The target is the ribonuclease P protein component from Bifidobacterium adolescentis.

Target sequence: MERLKSHRDFVAVLKRRRRVSREDIVVHYLMHDDVVTGDTATVQGRRVGLAVSKAVGNAVTRNAVKRRFRVLARKYESLLPESCDIVLRAKPSAARADFLSLEQQMASCFEAVKRKTASRQ

Starting binder: QPYDFEFSDEAEAELSEIFIEILKRRNKPVLKLFEEYLKNGLALEEFVFEVMDNFDDKAAINELLNAVAEVMSRQ

Co-folded model of the target and the binder:
Amino acid sequence: MERLKSHRDFVAVLKRRRRVSREDIVVHYLMHDDVVTGDTATVQGRRVGLAVSKAVGNAVTRNAVKRRFRVLARKYESLLPESCDIVLRAKPSAARADFLSLEQQMASCFEAVKRKTASRQ
Amino acid sequence: QPYDFEFSDEAEAELSEIFIEILKRRNKPVLKLFEEYLKNGLALEEFVFEVMDNFDDKAAINELLNAVAEVMSRQ
């Protein structure tokens, strides 16, 4: 899974206003097939960005949440559609969630993204 | 080019001024919400997500997000 490369690409995902939410995680998504113009319209594969705000905690806490999100996103990447951009957003409560709970939520979110987008293709 | 979405203090200050000007034009009720965020010292990222999650003024939201992308690209 590749990284989102620019703030413009990151904002494009947010502008789509499609998301799946669980207790501690929000997954925003943008299907590349839904983009008509710009660099994203030509992208293949899965790209990911992280949104872990200052409301989550200090830098140590935010980095720990980011690390867990990266591990889990890589582990469950195959549950996502093959050609999409996602933004993984931590709710402030993610700092206090245990790893097994985040794992279940991440897998559940990715499965839900797949379901919600399958009816379109 | 950040993999992570975070505002520097400088970006936060600049975006706050831009957000006030956009919301004065586009959506004064949402401006009131923004003023409460500033008064309470809440993170600018959380305001962006609050508006995206709870308001349907797409033109205002798009203008706010365009400002985010522009300011962040200059960091």

Every structure and outcome here is a computed prediction, not a laboratory measurement.

## Asn62 and Asn66

On the binder's fourth helix, Asn62 grazes the target's Lys15 and Asn66 hydrogen-bonds to it. What happens with methionine in place of Asn62 and arginine in place of Asn66?

Predicted affinity is lower, so the starting design remains the reference, the best binder so far. Met62 rests against target Lys15 and Arg17, but Arg66 loses the hydrogen bond and brings positive charge near a lysine. Either mutation could be responsible.

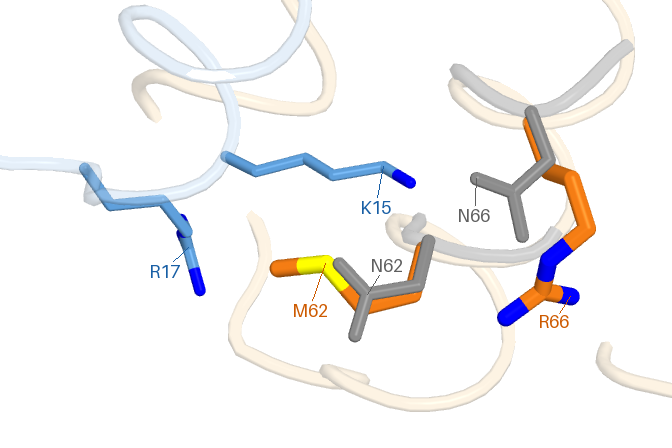
Methionine and arginine in place of Asn62 and Asn66 near Lys15 and Arg17, with old side chains gray, new ones orange and target residues blue. Throughout, dashed lines are the polar contacts of just the one model drawn; only those that persist from model to model count as bonds in the text.

## Phe5 and Leu65

The binder's loop residue Phe5 touches target Phe10 and Ala51 and pairs backbones with Leu50, while its fourth-helix Leu65 meets target Leu14 and Lys15. How do methionine in place of Phe5 and tyrosine in place of Leu65 fare?

The pair is predicted to be deleterious. Met5 keeps the backbone bond but loses Ala51, Tyr65 adds target Val11, and binder Asp53 loses its salt bridge to target Arg89. The blame cannot be divided.

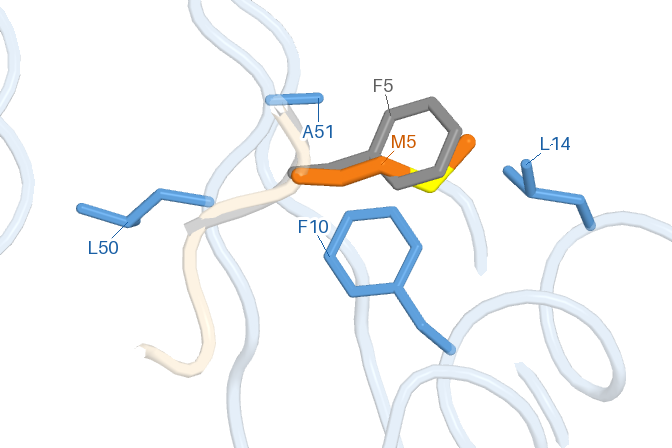
Methionine in place of Phe5, with target Phe10, Leu14, Leu50 and Ala51.

## Val30 and Lys32

Neither of these second-helix residues steadily touches the target. What comes of isoleucine in place of Val30 and arginine in place of Lys32?

Predicted affinity is higher, and this variant becomes the reference. The new residues make no steady contact either, so the interface offers no explanation.

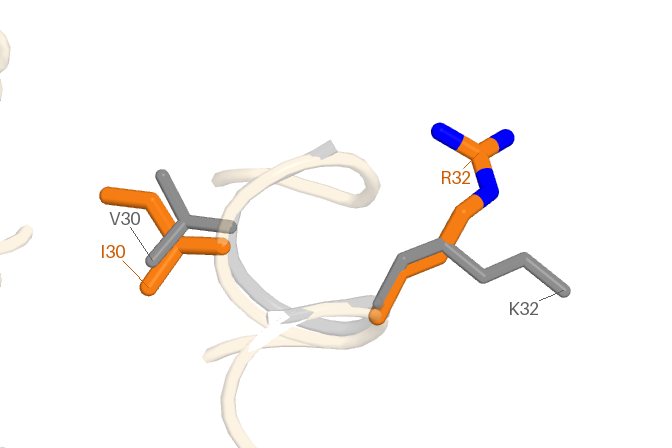
Isoleucine and arginine in place of Val30 and Lys32, with no target residue close enough to show.

## Glu46 and Met52

On the third helix, Glu46 hydrogen-bonds to target Ser53 and touches Ala55, while Met52 lies against target Leu14. What about leucine in place of Glu46 and serine in place of Met52?

This variant has lower predicted affinity. Leu46 only brushes Ala55, and Ser52 trades Leu14 for a backbone hydrogen bond with target Arg17. Losing the Ser53 bond may matter, though neither mutation is isolated.

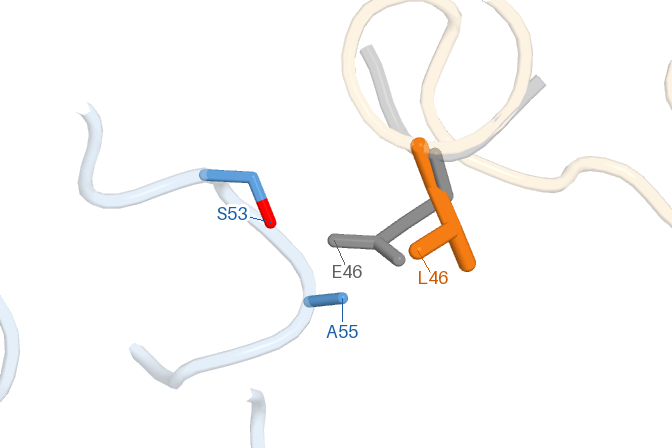
Leucine in place of Glu46, beside target Ser53 and Ala55.

## Tyr3 and Ala69

In the reference, the binder's loop residue Tyr3 lies along target Leu4 to His7, hydrogen-bonding to the Lys5 backbone, and its fourth-helix Ala69 touches target Val11. What follows from proline in place of Tyr3 and leucine in place of Ala69?

Together they are predicted to be beneficial, and both enter the reference. Pro3 sits against target Ser6 and His7, while Leu69 reaches target His7, Arg8 and Val11. Proline may stiffen the loop, but this variant alone cannot assign credit.

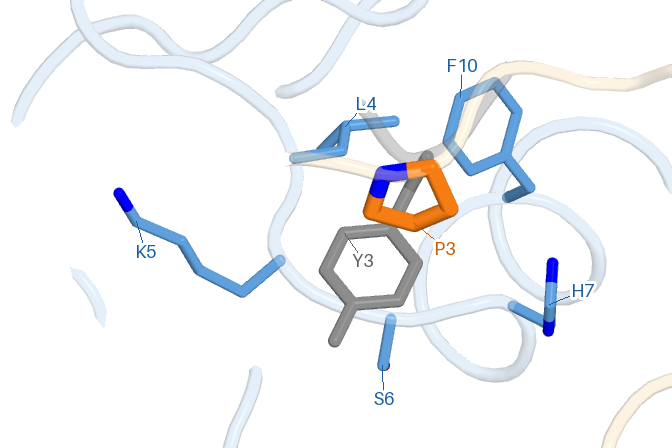
Proline in place of Tyr3, with target Leu4 to His7 and Phe10.

## Met72

Late in the fourth helix, Met72 leans on target His7. What does glutamate in place of Met72 do?

It lowers predicted affinity. Glu72 still touches His7, but binder Leu69 loses target Val11. An uncharged side chain probably suits this spot better, since partly burying a carboxylate is costly.

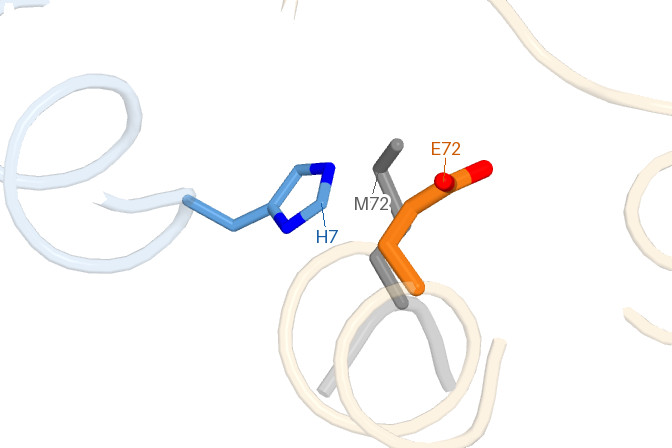
Glutamate in place of Met72, beside target His7.

## Leu65

Binder Leu65 rests on target Leu14 and Lys15. How does phenylalanine in its place compare?

The mutation is predicted to be deleterious. Phe65 adds target Arg17, but binder Asn66 loses its bond to Lys15 and binder Phe49 leaves target Ala51. The larger ring seems to unsettle its neighbors.

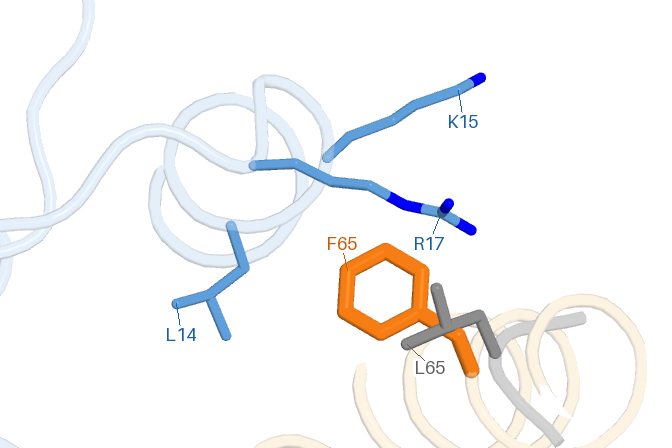
Phenylalanine in place of Leu65 near target Leu14, Lys15 and Arg17, with the old binder laid onto the new pose.

## Glu46

Binder Glu46 touches target Ser53 and Ala55, hydrogen-bonding to the former. What should we expect from serine in place of Glu46?

Predicted affinity is about the same, and the reference keeps glutamate. Ser46 gives up the packing but preserves the bond, suggesting that a polar partner for Ser53 matters more than length or charge.

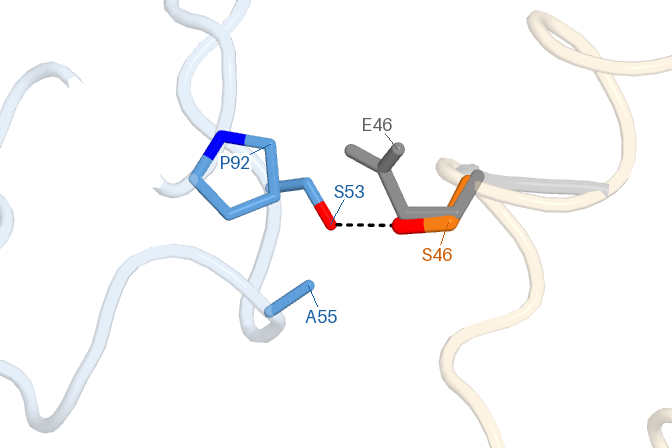
Serine in place of Glu46, with target Ser53, Ala55 and Pro92.

## Phe5 and Asp53

Binder Phe5 now nestles against target Phe10, Leu14 and Ala51, and third-helix Asp53 forms salt bridges with target Arg19 and Arg89. What about tyrosine in place of Phe5 and glutamine in place of Asp53?

Predicted affinity is far lower. Tyr5 loses Leu14, and Gln53 touches Arg19 but forms neither bridge. A hydroxyl in a nonpolar patch, the missing charge, or both could explain it.

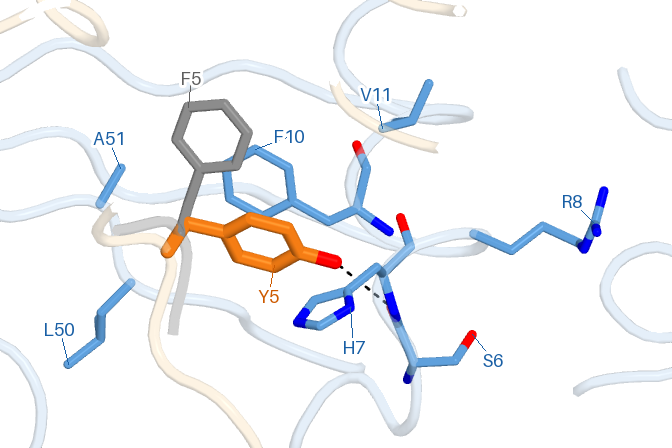
Tyrosine in place of Phe5, with target residues including Phe10, Val11, Leu50 and Ala51.

## Met52 and Phe55

Binder Met52 touches target Leu14, and Phe55, in the following loop, makes a backbone hydrogen bond to target Arg17. What happens with tyrosine in place of each?

The pair is predicted to be neutral and is not kept. Tyr52 bonds to the Leu14 backbone and spreads over target Arg17, Arg19 and His28, while Tyr55 only skims Arg17. Gains and losses may cancel.

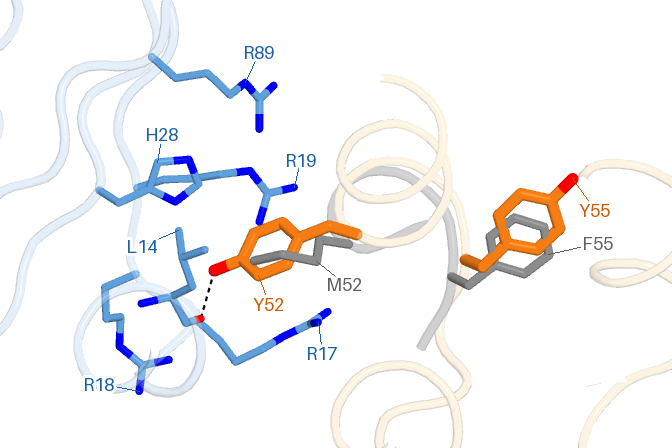
Tyrosines in place of Met52 and Phe55, with target residues including Leu14, Arg17, Arg19 and His28.

## Leu69

Binder Leu69 spans target His7, Arg8 and Val11. Where does alanine, the starting residue, in place of Leu69 leave us?

With higher predicted affinity, and a new reference. Ala69 touches only Val11, while binder Asp4 gains a backbone hydrogen bond to His7, perhaps because the loop has more room. The earlier joint gain therefore appears to belong to Pro3.

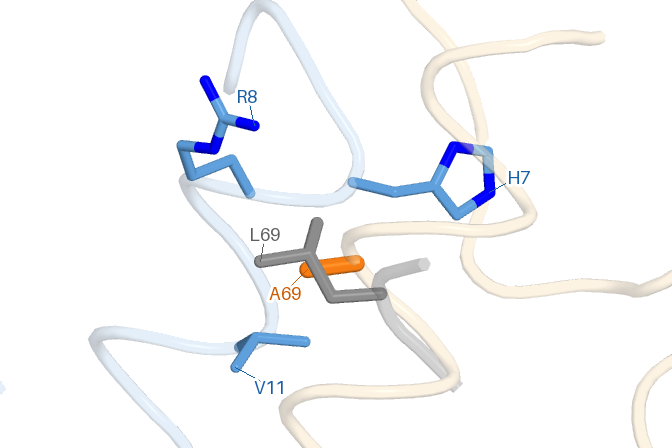
Alanine in place of Leu69, with target His7, Arg8 and Val11.

## Pro3 and Asp53

Pro3 lies along target Lys5, Ser6 and His7, while Asp53 bridges target Arg19 and Arg89. How do leucine in place of Pro3 and glutamate in place of Asp53 fare?

They are predicted to be deleterious together. Leu3 adds target Leu4, but binder Asp4 loses its bonds to target Arg3 and His7, and Glu53 bridges only Arg89. A looser loop or an overlong acid could be the cause.

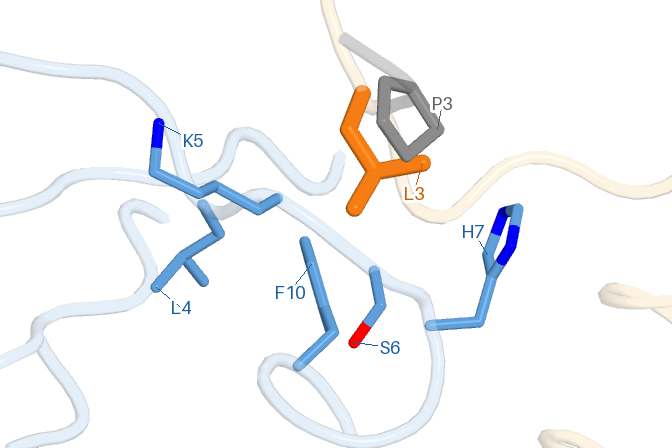
Leucine in place of Pro3, with target Leu4 to His7 and Phe10.

## Asn62

Binder Asn62 now rests against target Lys15. What does tryptophan in its place bring?

Predicted affinity is lower. Trp62 gains no new partner, and binder Lys58 and Val68 lose target Arg17 and Val11, respectively. Bulk may shift the fourth helix, outweighing the new backbone bonds to Arg17 made elsewhere.

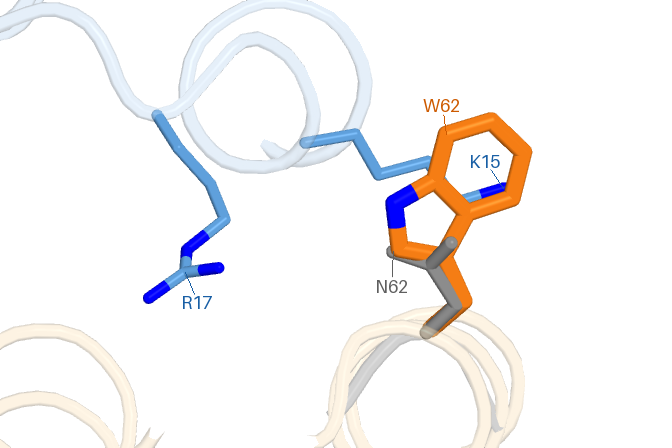
Tryptophan in place of Asn62, near target Lys15 and Arg17.

## Phe5

Given that binder Phe5 covers target Phe10, Leu14 and Ala51, what would tryptophan in its place do?

It is predicted to be neutral, so phenylalanine stays. Trp5 keeps those contacts and adds target His7 and Val11, while binder Val68 loses Val11. The patch apparently accepts a larger aromatic ring without rewarding it.

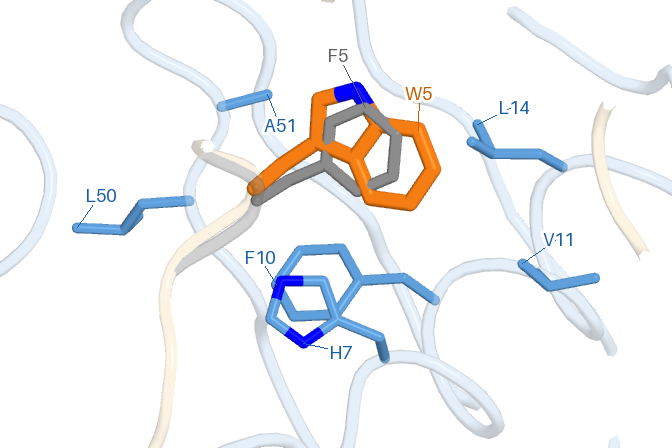
Tryptophan in place of Phe5, among target His7, Phe10, Val11, Leu14, Leu50 and Ala51.

## Phe5 and Ala69

Binder Phe5 occupies that same patch, and Ala69 meets target Val11. What of arginine in place of Phe5 and lysine in place of Ala69?

Predicted affinity is far lower. The binder cannot be placed reliably, so there are no contacts to read. Both mutations aim positive charges at nonpolar spots on an already basic surface, a plausible cause.

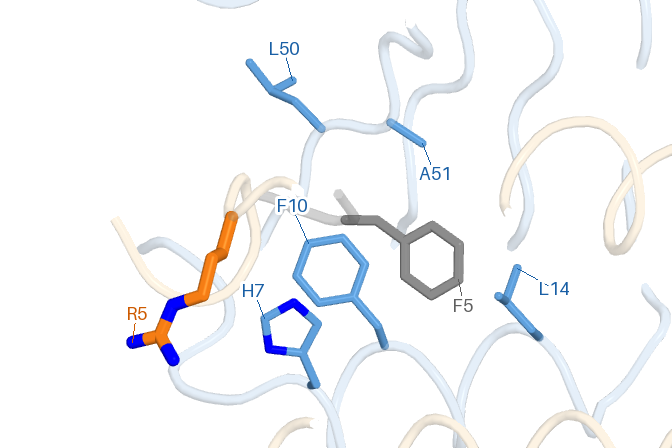
Arginine in place of Phe5, laid onto the earlier design's pose near target His7, Phe10, Leu14, Leu50 and Ala51.

## Pro3

Binder Pro3 sits against target Lys5, Ser6 and His7. How does the loop respond to tryptophan in place of Pro3?

The mutation is predicted to be strongly deleterious. Trp3 moves to target Arg3 and pairs backbones with target Leu50, while binder Asp4 loses its bonds to Arg3 and His7. Leucine here came with the same losses, suggesting that proline positions Asp4.

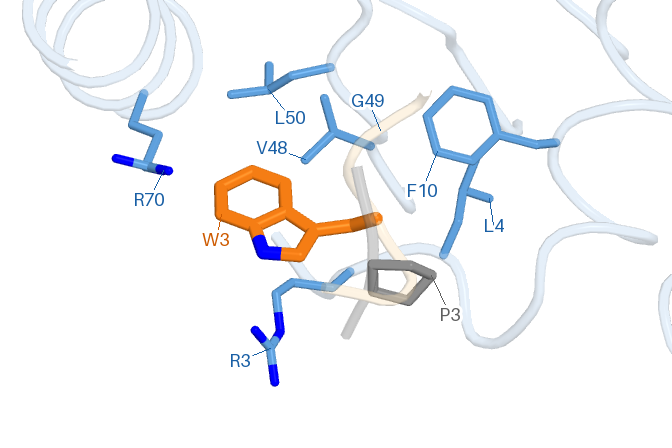
Tryptophan in place of Pro3, with target residues including Arg3, Leu4, Phe10 and Leu50.

## Met52

Binder Met52 lies against target Leu14. What is the effect of valine in its place?

Predicted affinity is higher, and Val52 joins the reference. It only grazes target Leu14 and Arg17, but binder Asp53 settles against target Arg19, and binder Phe55 regains its backbone bond to Arg17. A compact nonpolar residue may help its neighbors fit.

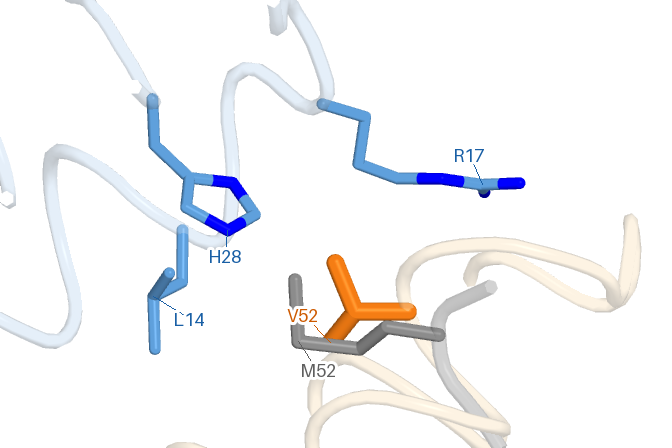
Valine in place of Met52, with target Leu14, Arg17 and His28.

## Phe7 and Ile61

The binder's loop residue Phe7 lightly touches target Lys54, and its fourth-helix Ile61 brushes target Arg17. What results from tyrosine in place of Phe7 and lysine in place of Ile61?

This pair has much lower predicted affinity. Tyr7 makes a backbone hydrogen bond to Lys54, but Lys61 presses its positive charge against Arg17, and binder Asp4 loses its bonds to target Arg3 and His7. Repulsion is a likely contributor, though it is not isolated.

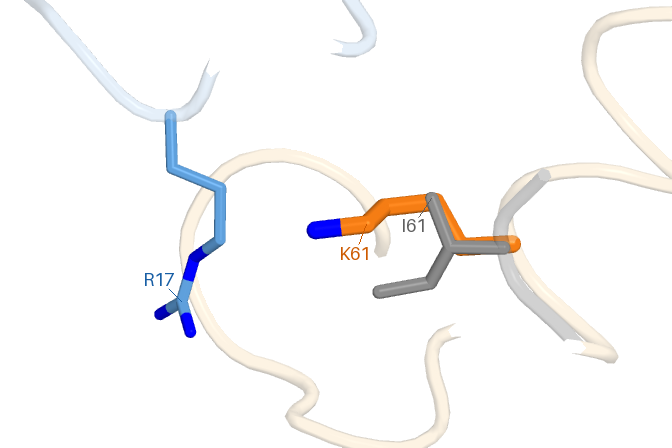
Lysine in place of Ile61, beside target Arg17.

## What the target favors

The best design overall is the Val52 variant, which also carries Pro3, Ile30 and Arg32. Its predicted affinity is far higher than that of the starting binder.

Final sequence: QPPDFEFSDEAEAELSEIFIEILKRRNKPILRLFEEYLKNGLALEEFVFEVVDNFDDKAAINELLNAVAEVMSRQ

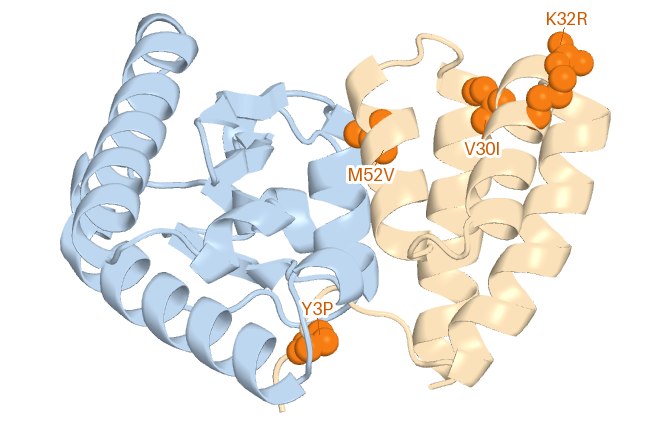
The final complex, target pale blue and binder pale orange, with side chains that differ from the start as orange spheres.

In the binder's opening loop, the predictions favor proline at position 3, next to an Asp4 that bridges target Arg3 and Lys66. Position 5 suits phenylalanine or tryptophan, covering target Phe10, Leu14 and Ala51 while pairing backbones with Leu50.

On the third helix, they favor a hydrogen-bonding side chain at 46, valine at 52, and probably aspartate at 53 for target Arg19 and Arg89. On the fourth, they favor keeping Asn62, Leu65, Asn66, a small Ala69 and an uncharged Met72 along the target helix from His7 to Lys15. Binder Phe49 and the acidic Glu6, Asp9 and Glu12 also line the modelled interface but are untested, and the predicted benefit of the Ile30 and Arg32 pair is unexplained.

The predictions argue against new positive charges facing this basic surface, and against extra bulk at binder positions 3, 62, 65 and 69, even when it adds contacts.